User: How can an antibody grip a helical surface where greasy leucines and small alanines lie among charged side chains? The target is an Hpt domain-containing protein from Pseudoxanthomonas.

Target: MKMGREQTPPYPVLAALLGGDGRKMRSILRVFHLSVSKDIEAIEQAAARGQWFVVLRLAHRISIGCRQIGEERMAEELISDVVSAIECARTGAGSFARQFRGARHGLIQVLNLAEAYAAADELDSVA

Starting Fv: VH: EVQLVQSGAEVKKPGASVKVSCKASGFTIPDYKMHWVRQRPGQGLEWIGWIFPGFSSTMFDPKFQGKARITVDASISTAYLELSRLRSDDTAVYYCSRTQFLYWGQGTLVTVSS VL: AVVMTQTPLSLPVTLGQPASISCKSSQSIVSYNGKSLINWFQQRPGQSPKRLIYLASNRSSGVPDRFSGSGSGTDFTLKISRVEAEDLGVYYCWQIYYITYTFGQGTKLEIK

The two are predicted to dock like this:
Amino acid sequence: MKMGREQTPPYPVLAALLGGDGRKMRSILRVFHLSVSKDIEAIEQAAARGQWFVVLRLAHRISIGCRQIGEERMAEELISDVVSAIECARTGAGSFARQFRGARHGLIQVLNLAEAYAAADELDSVA
Amino acid sequence: EVQLVQSGAEVKKPGASVKVSCKASGFTIPDYKMHWVRQRPGQGLEWIGWIFPGFSSTMFDPKFQGKARITVDASISTAYLELSRLRSDDTAVYYCSRTQFLYWGQGTLVTVSS
Amino acid sequence: AVVMTQTPLSLPVTLGQPASISCKSSQSIVSYNGKSLINWFQQRPGQSPKRLIYLASNRSSGVPDRFSGSGSGTDFTLKISRVEAEDLGVYYCWQIYYITYTFGQGTKLEIK
């Protein structure tokens, strides 16, 4: 039986998968941060060119990464938001960039959260 | 030991450009986001932007977009900040930093005056 | 842009007594999943900053339990229940909510 919820480690799904190995968790979160940052830029470029299959593939790739670190809600909302943004752009109801802005902001929050955890592990290992 | 060693102070005229260097040791530079931050006299810290050198990816605060350029020469483990079209209110100490500000360079004073 | 305002800028203390440092953001920094995206850092003289508290209230590994963080929305507090000599230095809050990173001005904890 676990004591206290305030001491639950960040990313409990990832921690369970890795047996609480902080070094491995930091490595995975760092790769996640780099990969998703690149994929966000690639989504915006592909959308500007109307390459909607590429946009969906990239969004799917990001959503898989999000699930792996336990960000299930972001994974689901990203796919829903990207599908909506594509539909807006294809029907002329709006631009992809405008419709995607909320999801982009949510991803930035997830990325910055992941980096905060990785920095904690680095501080602990510096001694 | 992680160390970030910056280039020396600069005095510039309005309209000029400046390029500040930050030499890194104690880590593999392409693996880490490198930040630039400034502190103007009497003001708090302002984030300028970062670079992930291994992916050549950058991000900037909107007020520095098009004014700041961040690059890395991995062969000499050195990051650079270039600022263009300098104004007197760009007078500040400029810092490089790694990964959420765990490590800081010593700062480089850039003075912009006519 | 988000402004992070720390108060006080200088906090004289007596060792063994509590200390409290405030950080106020100009806009909410609560994420869609309810996390307050703010970190607290300590910088002792001559040392690099160290993260004390992440996500408003979580102590980083190795940080003594005399440090606690609280708050939500726009108002955040770092508390030290009993100040020790090693706690002297400058404390910064830092938001990680937006693509732009914003720091508080710093609070210097010093002996009365």
């Amino acid at each position: 039986m676990k004591m206290g919820r305030e001491q639950t480690p960040p990313y409990p799904v990832l921690a369970a998968l890795l047996g609480g190995d902080g070094r491995k968790m930091r490595s995975i979160l760092r790769v996640f941060h780099l990969s998703v940052s690149k994929d966000i830029e690639a989504i915006e470029q592909a959308a500007a060119r109307g390459q909607w299959f590429v946009v969906l593939r990239l969004a799917h790739r990001i959503s898989i990464g999000c699930r792996q670190i336990g960000e299930e809600r972001m994974a689901e909302e990203l796919i829903s938001d990207v599908v909506s943004a594509i539909e807006c752009a294809r029907t002329g109801a709006g631009s992809f960039a405008r419709q995607f802005r909320g999801a982009r902001h949510g991803l930035i929050q997830v990325l910055n959260l992941a980096e905060a955890y990785a920095a904690a592990d680095e501080l602990d290992s510096v001694a | 030991e992680v160390q970030l060693v910056q280039s020396g102070a600069e005095v510039k005229k309005p309209g000029a450009s400046v390029k500040v260097s930050c030499k890194a040791s104690g880590f593999t530079i392409p693996d880490y986001k490198m930040h630039w931050v400034r502190q103007r006299p009497g003001q708090g810290l302002e984030w300028i932007g970062w670079i992930f050198p291994g992916f050549s990816s950058t991000m900037f605060d909107p007020k520095f977009q098009g004014k700041a350029r961040i690059t890395v020469d991995a062969s000499i483990s050195t990051a650079y900040l270039e600022l263009s079209r300098l104004r007197s209110d760009d007078t500040a100490v400029y810092y490089c930093s790694r990964t959420q500000f765990l490590y800081w360079g010593q700062g480089t004073l850039v003075t912009v005056s006519s | 842009a988000v402004v992070m305002t720390q108060t006080p800028l200088s906090l004289p203390v007596t060792l063994g007594q509590p200390a409290s440092i405030s950080c106020k953001s100009s806009q909410s920094i609560v994420s869609y999943n309810g996390k307050s995206l703010i970190n607290w850092f300590q910088q002792r003289p001559g040392q690099s900053p160290k993260r004390l508290i992440y996500l408003a209230s979580n102590r980083s590994s190795g940080v003594p339990d005399r440090f606690s963080g609280s708050g939500s929305g726009t108002d955040f507090t770092l508390k030290i229940s009993r100040v020790e000599a090693e706690d002297l230095g400058v404390y910064y809050c830092w938001q990680i909510y937006y693509i732009t990173y914003t720091f508080g001005q710093g609070t210097k904890l010093e002996i009365k």

Advisor: It has to cover the nonpolar patches while leaving the charges a partner or access to water. Every structure and binding effect here is computed, not measured. Numbering is sequential along each chain; binder residues carry VH or VL, and the rest are the target's.

User: VL Ile99 rests against Ile108. Evaluate mutating VL isoleucine 99 to tyrosine.

Advisor: Predicted affinity increases, making this candidate the baseline. Tyrosine keeps Ile108, perhaps covering it more fully, and VL Leu55 gains Tyr117.

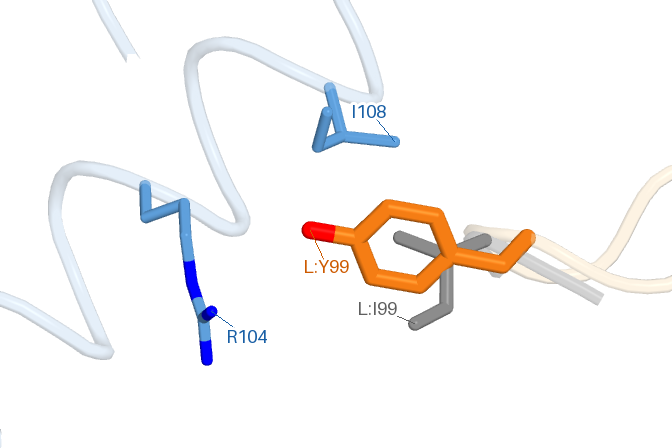
VL isoleucine 99 (gray) to tyrosine (orange), with target Arg104 and Ile108 in blue. Dashes in these pictures mark polar contacts in a single prediction; the discussion ignores those that don't recur across predictions.

User: VL Tyr98 touches His105 and Gln109, and its backbone hydrogen-bonds to Asn112. True or false: VL tyrosine 98 to lysine weakens binding.

Advisor: True, as modelled, so the baseline stays. Lysine keeps His105 and Asn112 but loses Gln109. Its positive charge may sit poorly near Arg104.

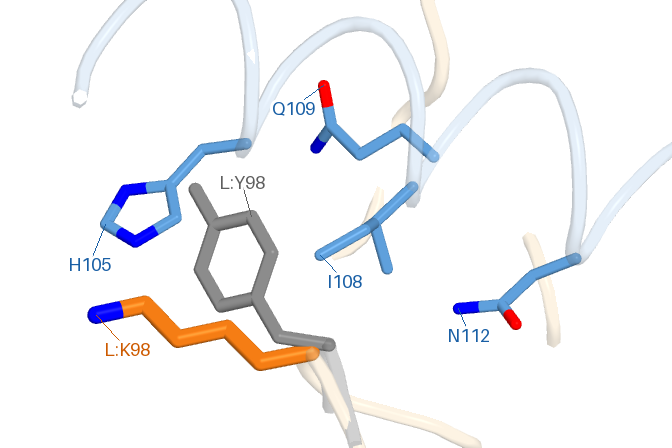
VL tyrosine 98 to lysine, with His105, Ile108, Gln109 and Asn112.

User: VH Phe55 lies against Leu34, Ser37 and Lys38. Report the expected outcome of VH phenylalanine 55 to tryptophan.

Advisor: Likely comparable, and it is not kept. Tryptophan hydrogen-bonds to Ser37 and meets Ile108 and Leu111, apparently trading one patch for another.

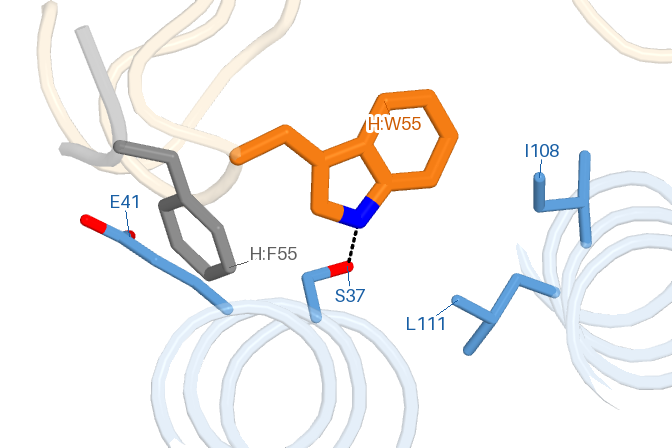
VH phenylalanine 55 to tryptophan, overlaid on the new pose, with Ser37, Ile108 and Leu111.

User: VL Lys35 touches Leu113. Is binding stronger or weaker with VL lysine 35 to glutamate?

Advisor: Weaker in the prediction, so lysine stays. Glutamate still touches Leu113, but VL Tyr54 and VL Leu55 both lose Tyr117, which may explain the cost.

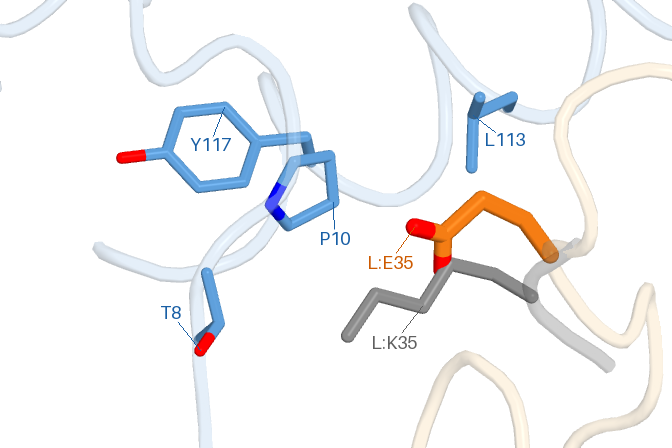
VL lysine 35 to glutamate, with Leu113 and Tyr117.

User: VL Tyr32 contacts Arg73, Met74 and Val110 and hydrogen-bonds to Glu77. Evaluate VL tyrosine 32 to tryptophan.

Advisor: No discernible effect on predicted affinity, so tyrosine remains. Tryptophan keeps only Arg73 and Met74; the contacts don't explain why that is tolerated.

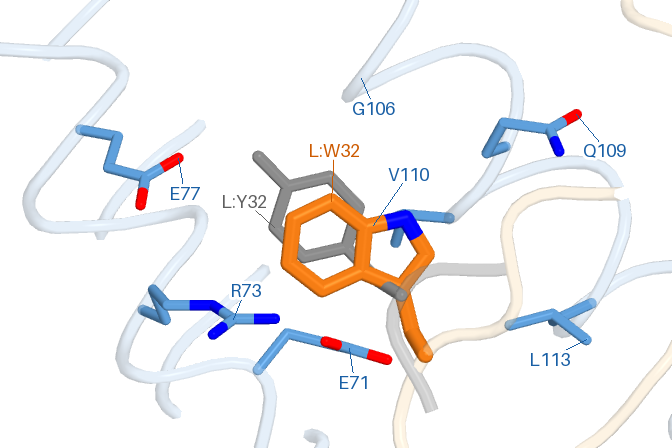
VL tyrosine 32 to tryptophan, with Glu71, Arg73, Glu77 and Val110.

User: VH Phe52 covers His33 and Leu34, VH Arg98 pairs with Glu122, and VL Asn33 hydrogen-bonds to Glu71. True or false: binding suffers with VH phenylalanine 52 to glycine, VH arginine 98 to glycine and VL asparagine 33 to threonine.

Advisor: True; predicted binding is far weaker, and the candidate is dropped. No reliable pose emerges. The glycines plausibly remove packing and loosen the loops, but no mutation can be blamed alone.

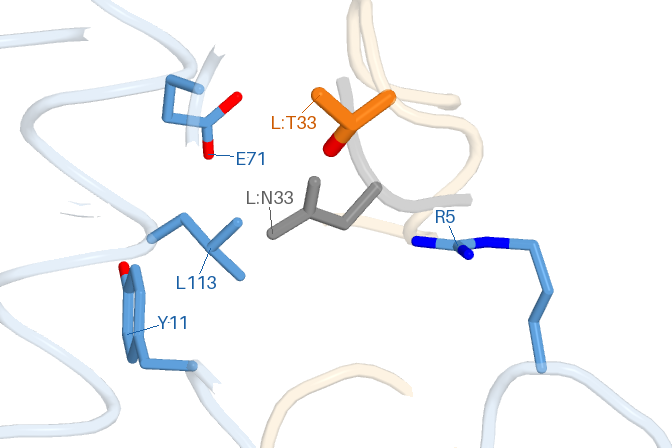
VL asparagine 33 to threonine, with Tyr11, Glu71 and Leu113.

User: VH Tyr32 touches Arg30, while VH Gln100 hydrogen-bonds to Glu115 and VL Asn33 to Glu71. What is expected from VH tyrosine 32 to arginine, VH glutamine 100 to isoleucine and VL asparagine 33 to methionine?

Advisor: Likely comparable binding, so the baseline stands. Arginine pairs with Asp124 but approaches the like-charged Arg30. Isoleucine meets Glu115 and Ala119, and methionine reaches Tyr11, Gly70, Glu71 and Leu113. New packing may offset the lost hydrogen bonds.

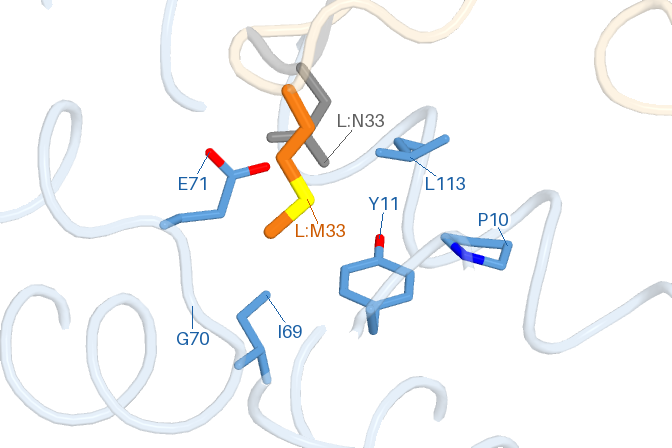
VL asparagine 33 to methionine, with Tyr11, Gly70, Glu71 and Leu113.

User: VL Tyr101 only grazes Glu115. Stronger or weaker with VL tyrosine 101 to phenylalanine?

Advisor: Weaker, as computed, so tyrosine stays. Phenylalanine makes no lasting target contact. The hydroxyl seems to matter, though so faint a contact hardly explains why.

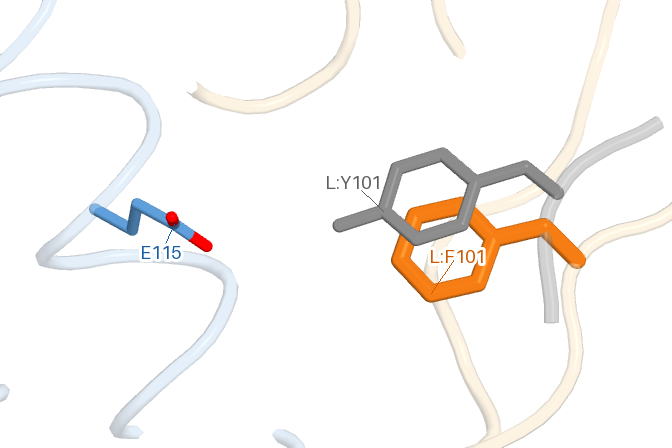
VL tyrosine 101 to phenylalanine, with Glu115.

User: VH Gln100 hydrogen-bonds to Glu115 and touches Ala116. Evaluate VH glutamine 100 to tyrosine.

Advisor: Predicted affinity increases, and this becomes the baseline. The pose shifts, and the ring spans Glu115, Ala116 and Ala119. Alanines leave a flat surface that probably suits a ring, outweighing the lost hydrogen bond and the broken salt bridge between VH Arg98 and Glu122.

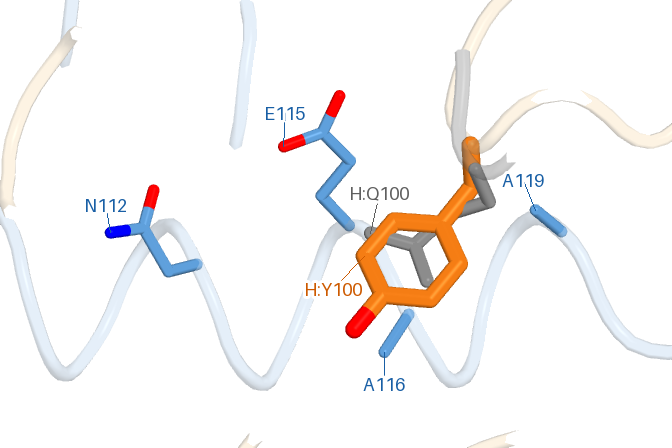
VH glutamine 100 to tyrosine, with Glu115, Ala116 and Ala119.

User: VH Phe55 touches Leu34, Ser37 and Lys38; VL Ile96 touches Asn112; VL Tyr98 covers His105, Ile108 and Gln109. True or false: binding declines with VH phenylalanine 55 to tryptophan, VL isoleucine 96 to leucine and VL tyrosine 98 to glutamate.

Advisor: True; it is predicted to fall sharply, and nothing is kept. The complex is too uncertain for its contacts to offer a reason.

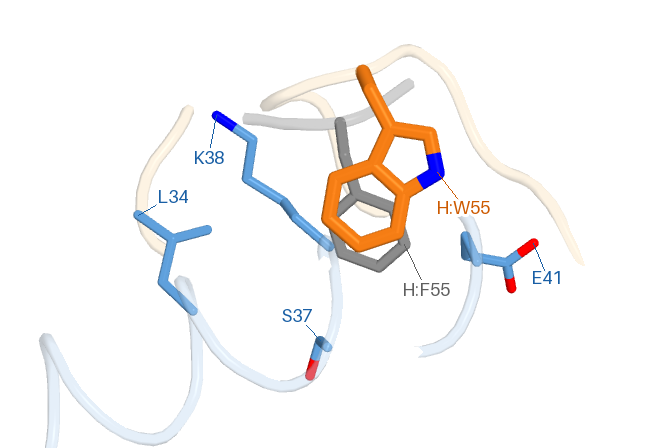
VH phenylalanine 55 to tryptophan, with Leu34, Ser37, Lys38 and Glu41.

User: VH Gly54 just brushes Leu34 and Lys38. From the same baseline, report on VH glycine 54 to glutamate, VH phenylalanine 55 to tryptophan and VL tyrosine 98 to glutamate.

Advisor: Binding is predicted to improve, and all three enter the baseline. VH Glu54 forms a salt bridge with Lys38, VH Trp55 hydrogen-bonds to Glu41, and VL Glu98 pairs with Arg104 and hydrogen-bonds to His105. Matching charges probably helps. The previous candidate shares two of these mutations, so its result may reflect having VL Leu96, lacking VH Glu54, or both.

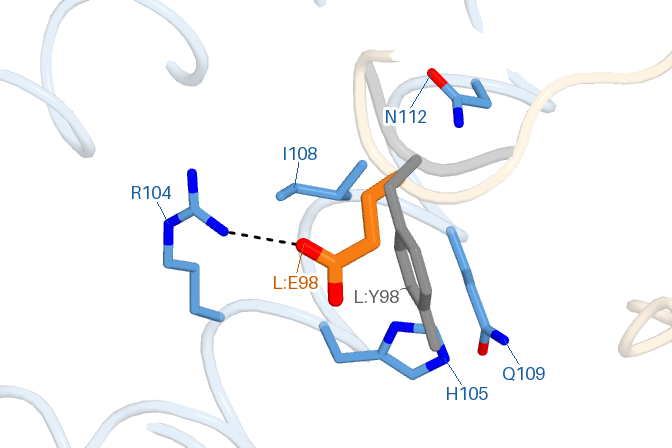
VL tyrosine 98 to glutamate, with Arg104, His105, Ile108 and Asn112.

User: VH Trp55 bonds to Glu41, VH Tyr100 covers Glu115 and the alanines, and VL Ser61 skims Asp121. Stronger or weaker with VH tryptophan 55 to tyrosine, VH tyrosine 100 to methionine and VL serine 61 to tyrosine?

Advisor: Much weaker by prediction, so the baseline holds. In a shifted pose, VH Tyr55 hydrogen-bonds to Ser37 and the Leu34 backbone instead, methionine loses Glu115, and VL Tyr61 finds no steady partner. VH Glu54 also loses its salt bridge; these losses may add up.

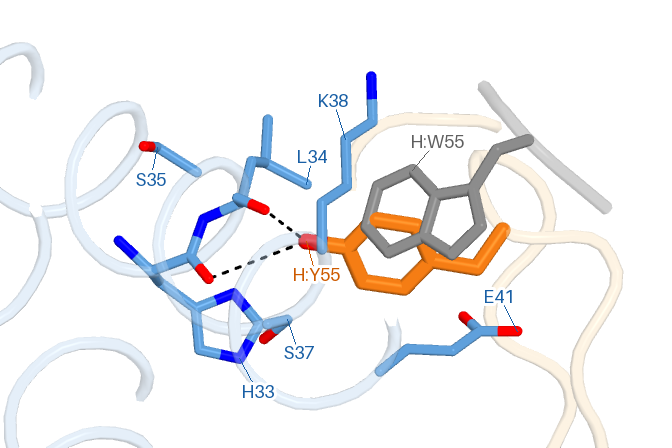
VH tryptophan 55 to tyrosine, with Leu34, Ser37, Lys38 and Glu41.

User: VH Tyr32 touches Arg30; VH Phe52 covers His33, Leu34 and Ser37; VL Leu55 meets Ala116 and Tyr117. Evaluate VH tyrosine 32 to phenylalanine, VH phenylalanine 52 to leucine and VL leucine 55 to serine.

Advisor: Predicted affinity decreases, and the set is discarded. VH Phe32 adds His33, Glu115 and Ala118, but leucine keeps only Leu34 and serine scarcely reaches Ala116. The smaller side chains probably leave nonpolar surface uncovered.

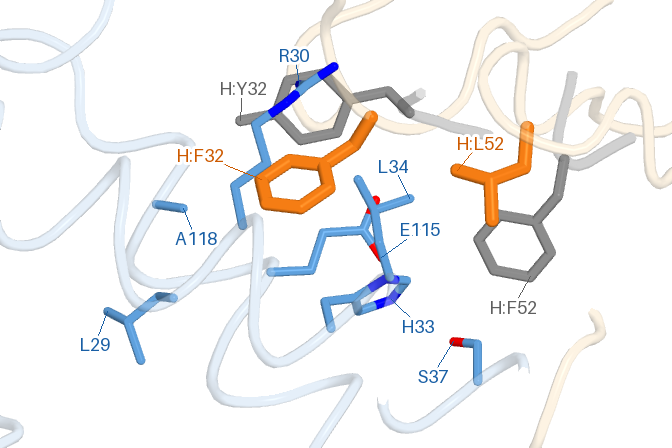
VH tyrosine 32 to phenylalanine and VH phenylalanine 52 to leucine, with Arg30, His33, Leu34 and Glu115.

User: VH Phe52 has those same partners, VL Val30 touches Gln109, and VL Ser60 has no steady contact. True or false: binding weakens with VH phenylalanine 52 to tryptophan, VL valine 30 to proline and VL serine 60 to phenylalanine.

Advisor: False; modelled binding improves, giving a new baseline. The pose shifts, tryptophan covers His33 and Leu34, proline grazes His105 and Gln109, and VL Phe60 settles on Ala120 and Leu123. That added nonpolar contact may outweigh losing the Lys38 salt bridge, though no mutation is isolated.

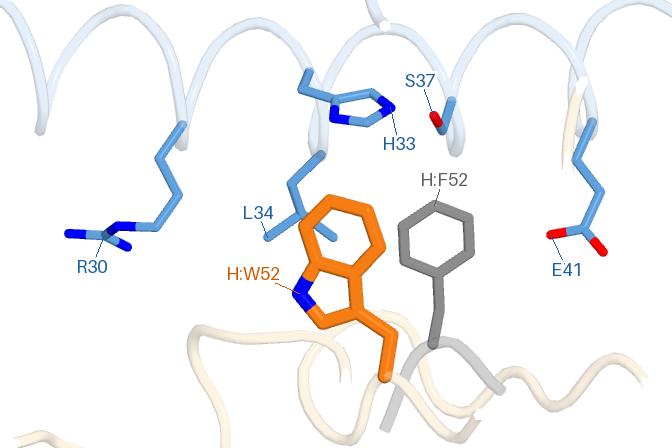
VH phenylalanine 52 to tryptophan, with Arg30, His33, Leu34 and Ser37.

User: VH Trp52 covers His33 and Leu34, while VH Trp55 hydrogen-bonds to Glu41 and VL Tyr32 to Glu71. What is expected from VH tryptophan 52 to glutamine, VH tryptophan 55 to glutamate and VL tyrosine 32 to phenylalanine?

Advisor: Binding is expected to be greatly impaired, so none is kept. Glutamine retains only Leu34, glutamate hardly reaches the helix, and phenylalanine lies against Gly106, Gln109 and Leu113. Losing two large rings and both hydrogen bonds is a plausible cause.

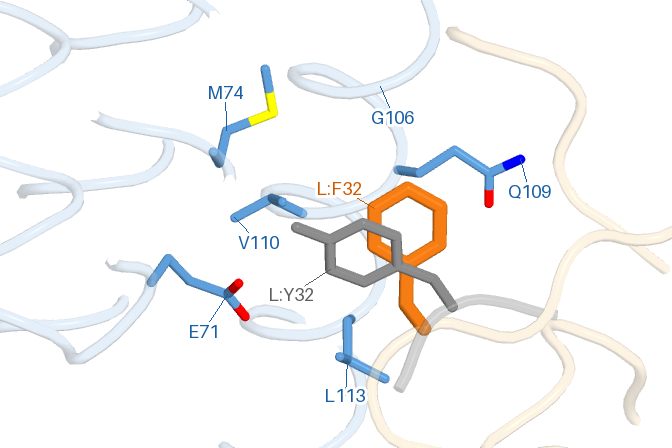
VL tyrosine 32 to phenylalanine, with Glu71, Gly106, Gln109 and Leu113.

User: VH Trp52 still covers His33 and Leu34, VH Tyr100 spans Glu115 and the alanines, and VL Lys35 touches Leu113. Stronger or weaker with VH tryptophan 52 to phenylalanine, VH tyrosine 100 to valine and VL lysine 35 to histidine?

Advisor: Far weaker, as predicted, leaving the baseline unchanged. The pose moves: phenylalanine keeps only Leu34, valine only Ala116, and histidine turns to Pro10 and the Thr8 backbone. Thinner coverage of the helices may be responsible.

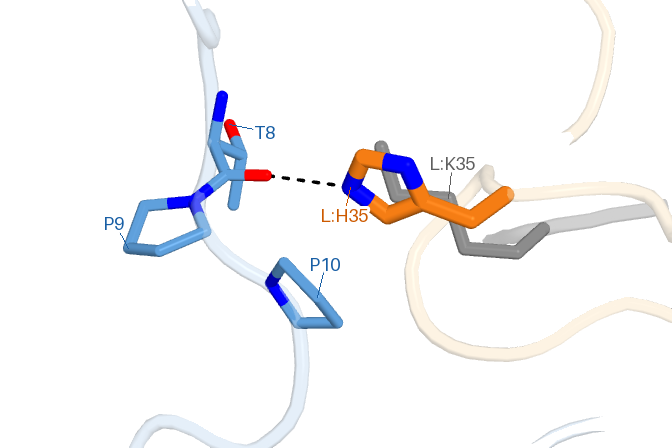
VL lysine 35 to histidine, overlaid on the new pose, with Thr8, Pro9 and Pro10.

User: VH Tyr32 touches Arg30, VH Lys33 pairs with Glu115, and VL Lys35 rests on Leu113. Evaluate VH tyrosine 32 to histidine, VH lysine 33 to glutamine and VL lysine 35 to tryptophan.

Advisor: Predicted affinity decreases, so the baseline stays. Histidine and tryptophan only brush the old partners, and glutamine has no steady contact. Losing the Glu115 salt bridge, and another between VH Asp31 and Arg30, probably contributes.

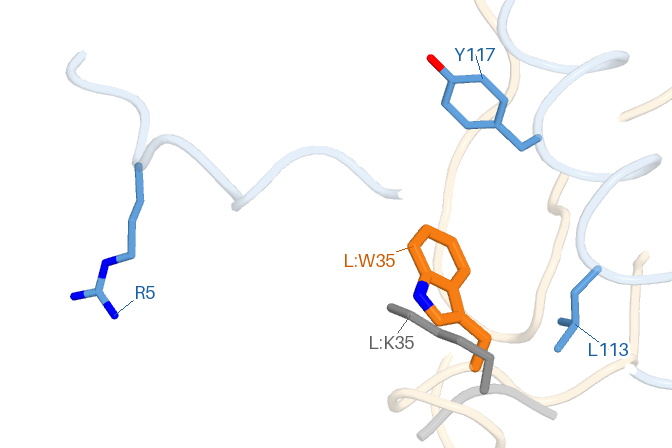
VL lysine 35 to tryptophan, with Arg5, Leu113 and Tyr117.

User: Which design is best overall?

Advisor: The current baseline, predicted to bind far better than the start. It carries VH Trp52, VH Glu54, VH Trp55, VH Tyr100, VL Pro30, VL Phe60, VL Glu98 and VL Tyr99.

Final Fv: VH: EVQLVQSGAEVKKPGASVKVSCKASGFTIPDYKMHWVRQRPGQGLEWIGWIWPEWSSTMFDPKFQGKARITVDASISTAYLELSRLRSDDTAVYYCSRTYFLYWGQGTLVTVSS VL: AVVMTQTPLSLPVTLGQPASISCKSSQSIPSYNGKSLINWFQQRPGQSPKRLIYLASNRFSGVPDRFSGSGSGTDFTLKISRVEAEDLGVYYCWQIYEYTYTFGQGTKLEIK

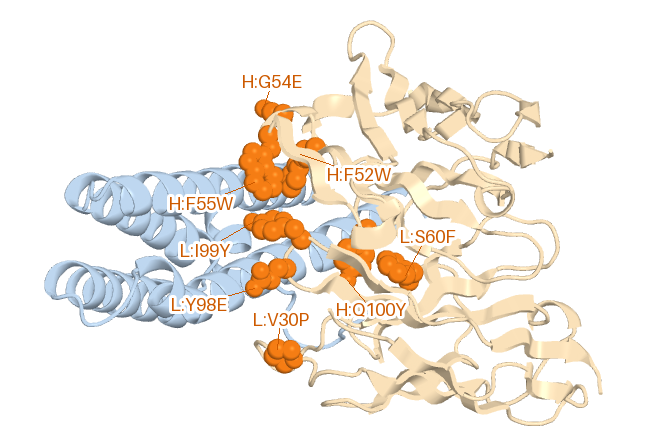
The final complex, with the target pale blue, the binder pale orange and mutated side chains as orange spheres.

User: What does this target want from a binder?

Advisor: The predictions favor aromatic rings over its nonpolar patches. Single mutations support VL Tyr99 on Ile108 and VH Tyr100 across Glu115, Ala116 and Ala119. Combinations support VH Trp52 and VH Trp55 around Leu34, and VL Phe60 on Ala120 and Leu123.

Around those rings, they favor matched polar partners: VH Lys33 for Glu115, VH Asp31 for Arg30, VL Glu98 for Arg104, and VH Arg98 for Glu122, a pairing present again in the final model. They disfavor lysine at VL 98, glutamate at VL 35 and removing the VL Tyr101 hydroxyl. Giving up the rings at VH 52 or VH 100 also looks costly, though that evidence comes only from combined mutations.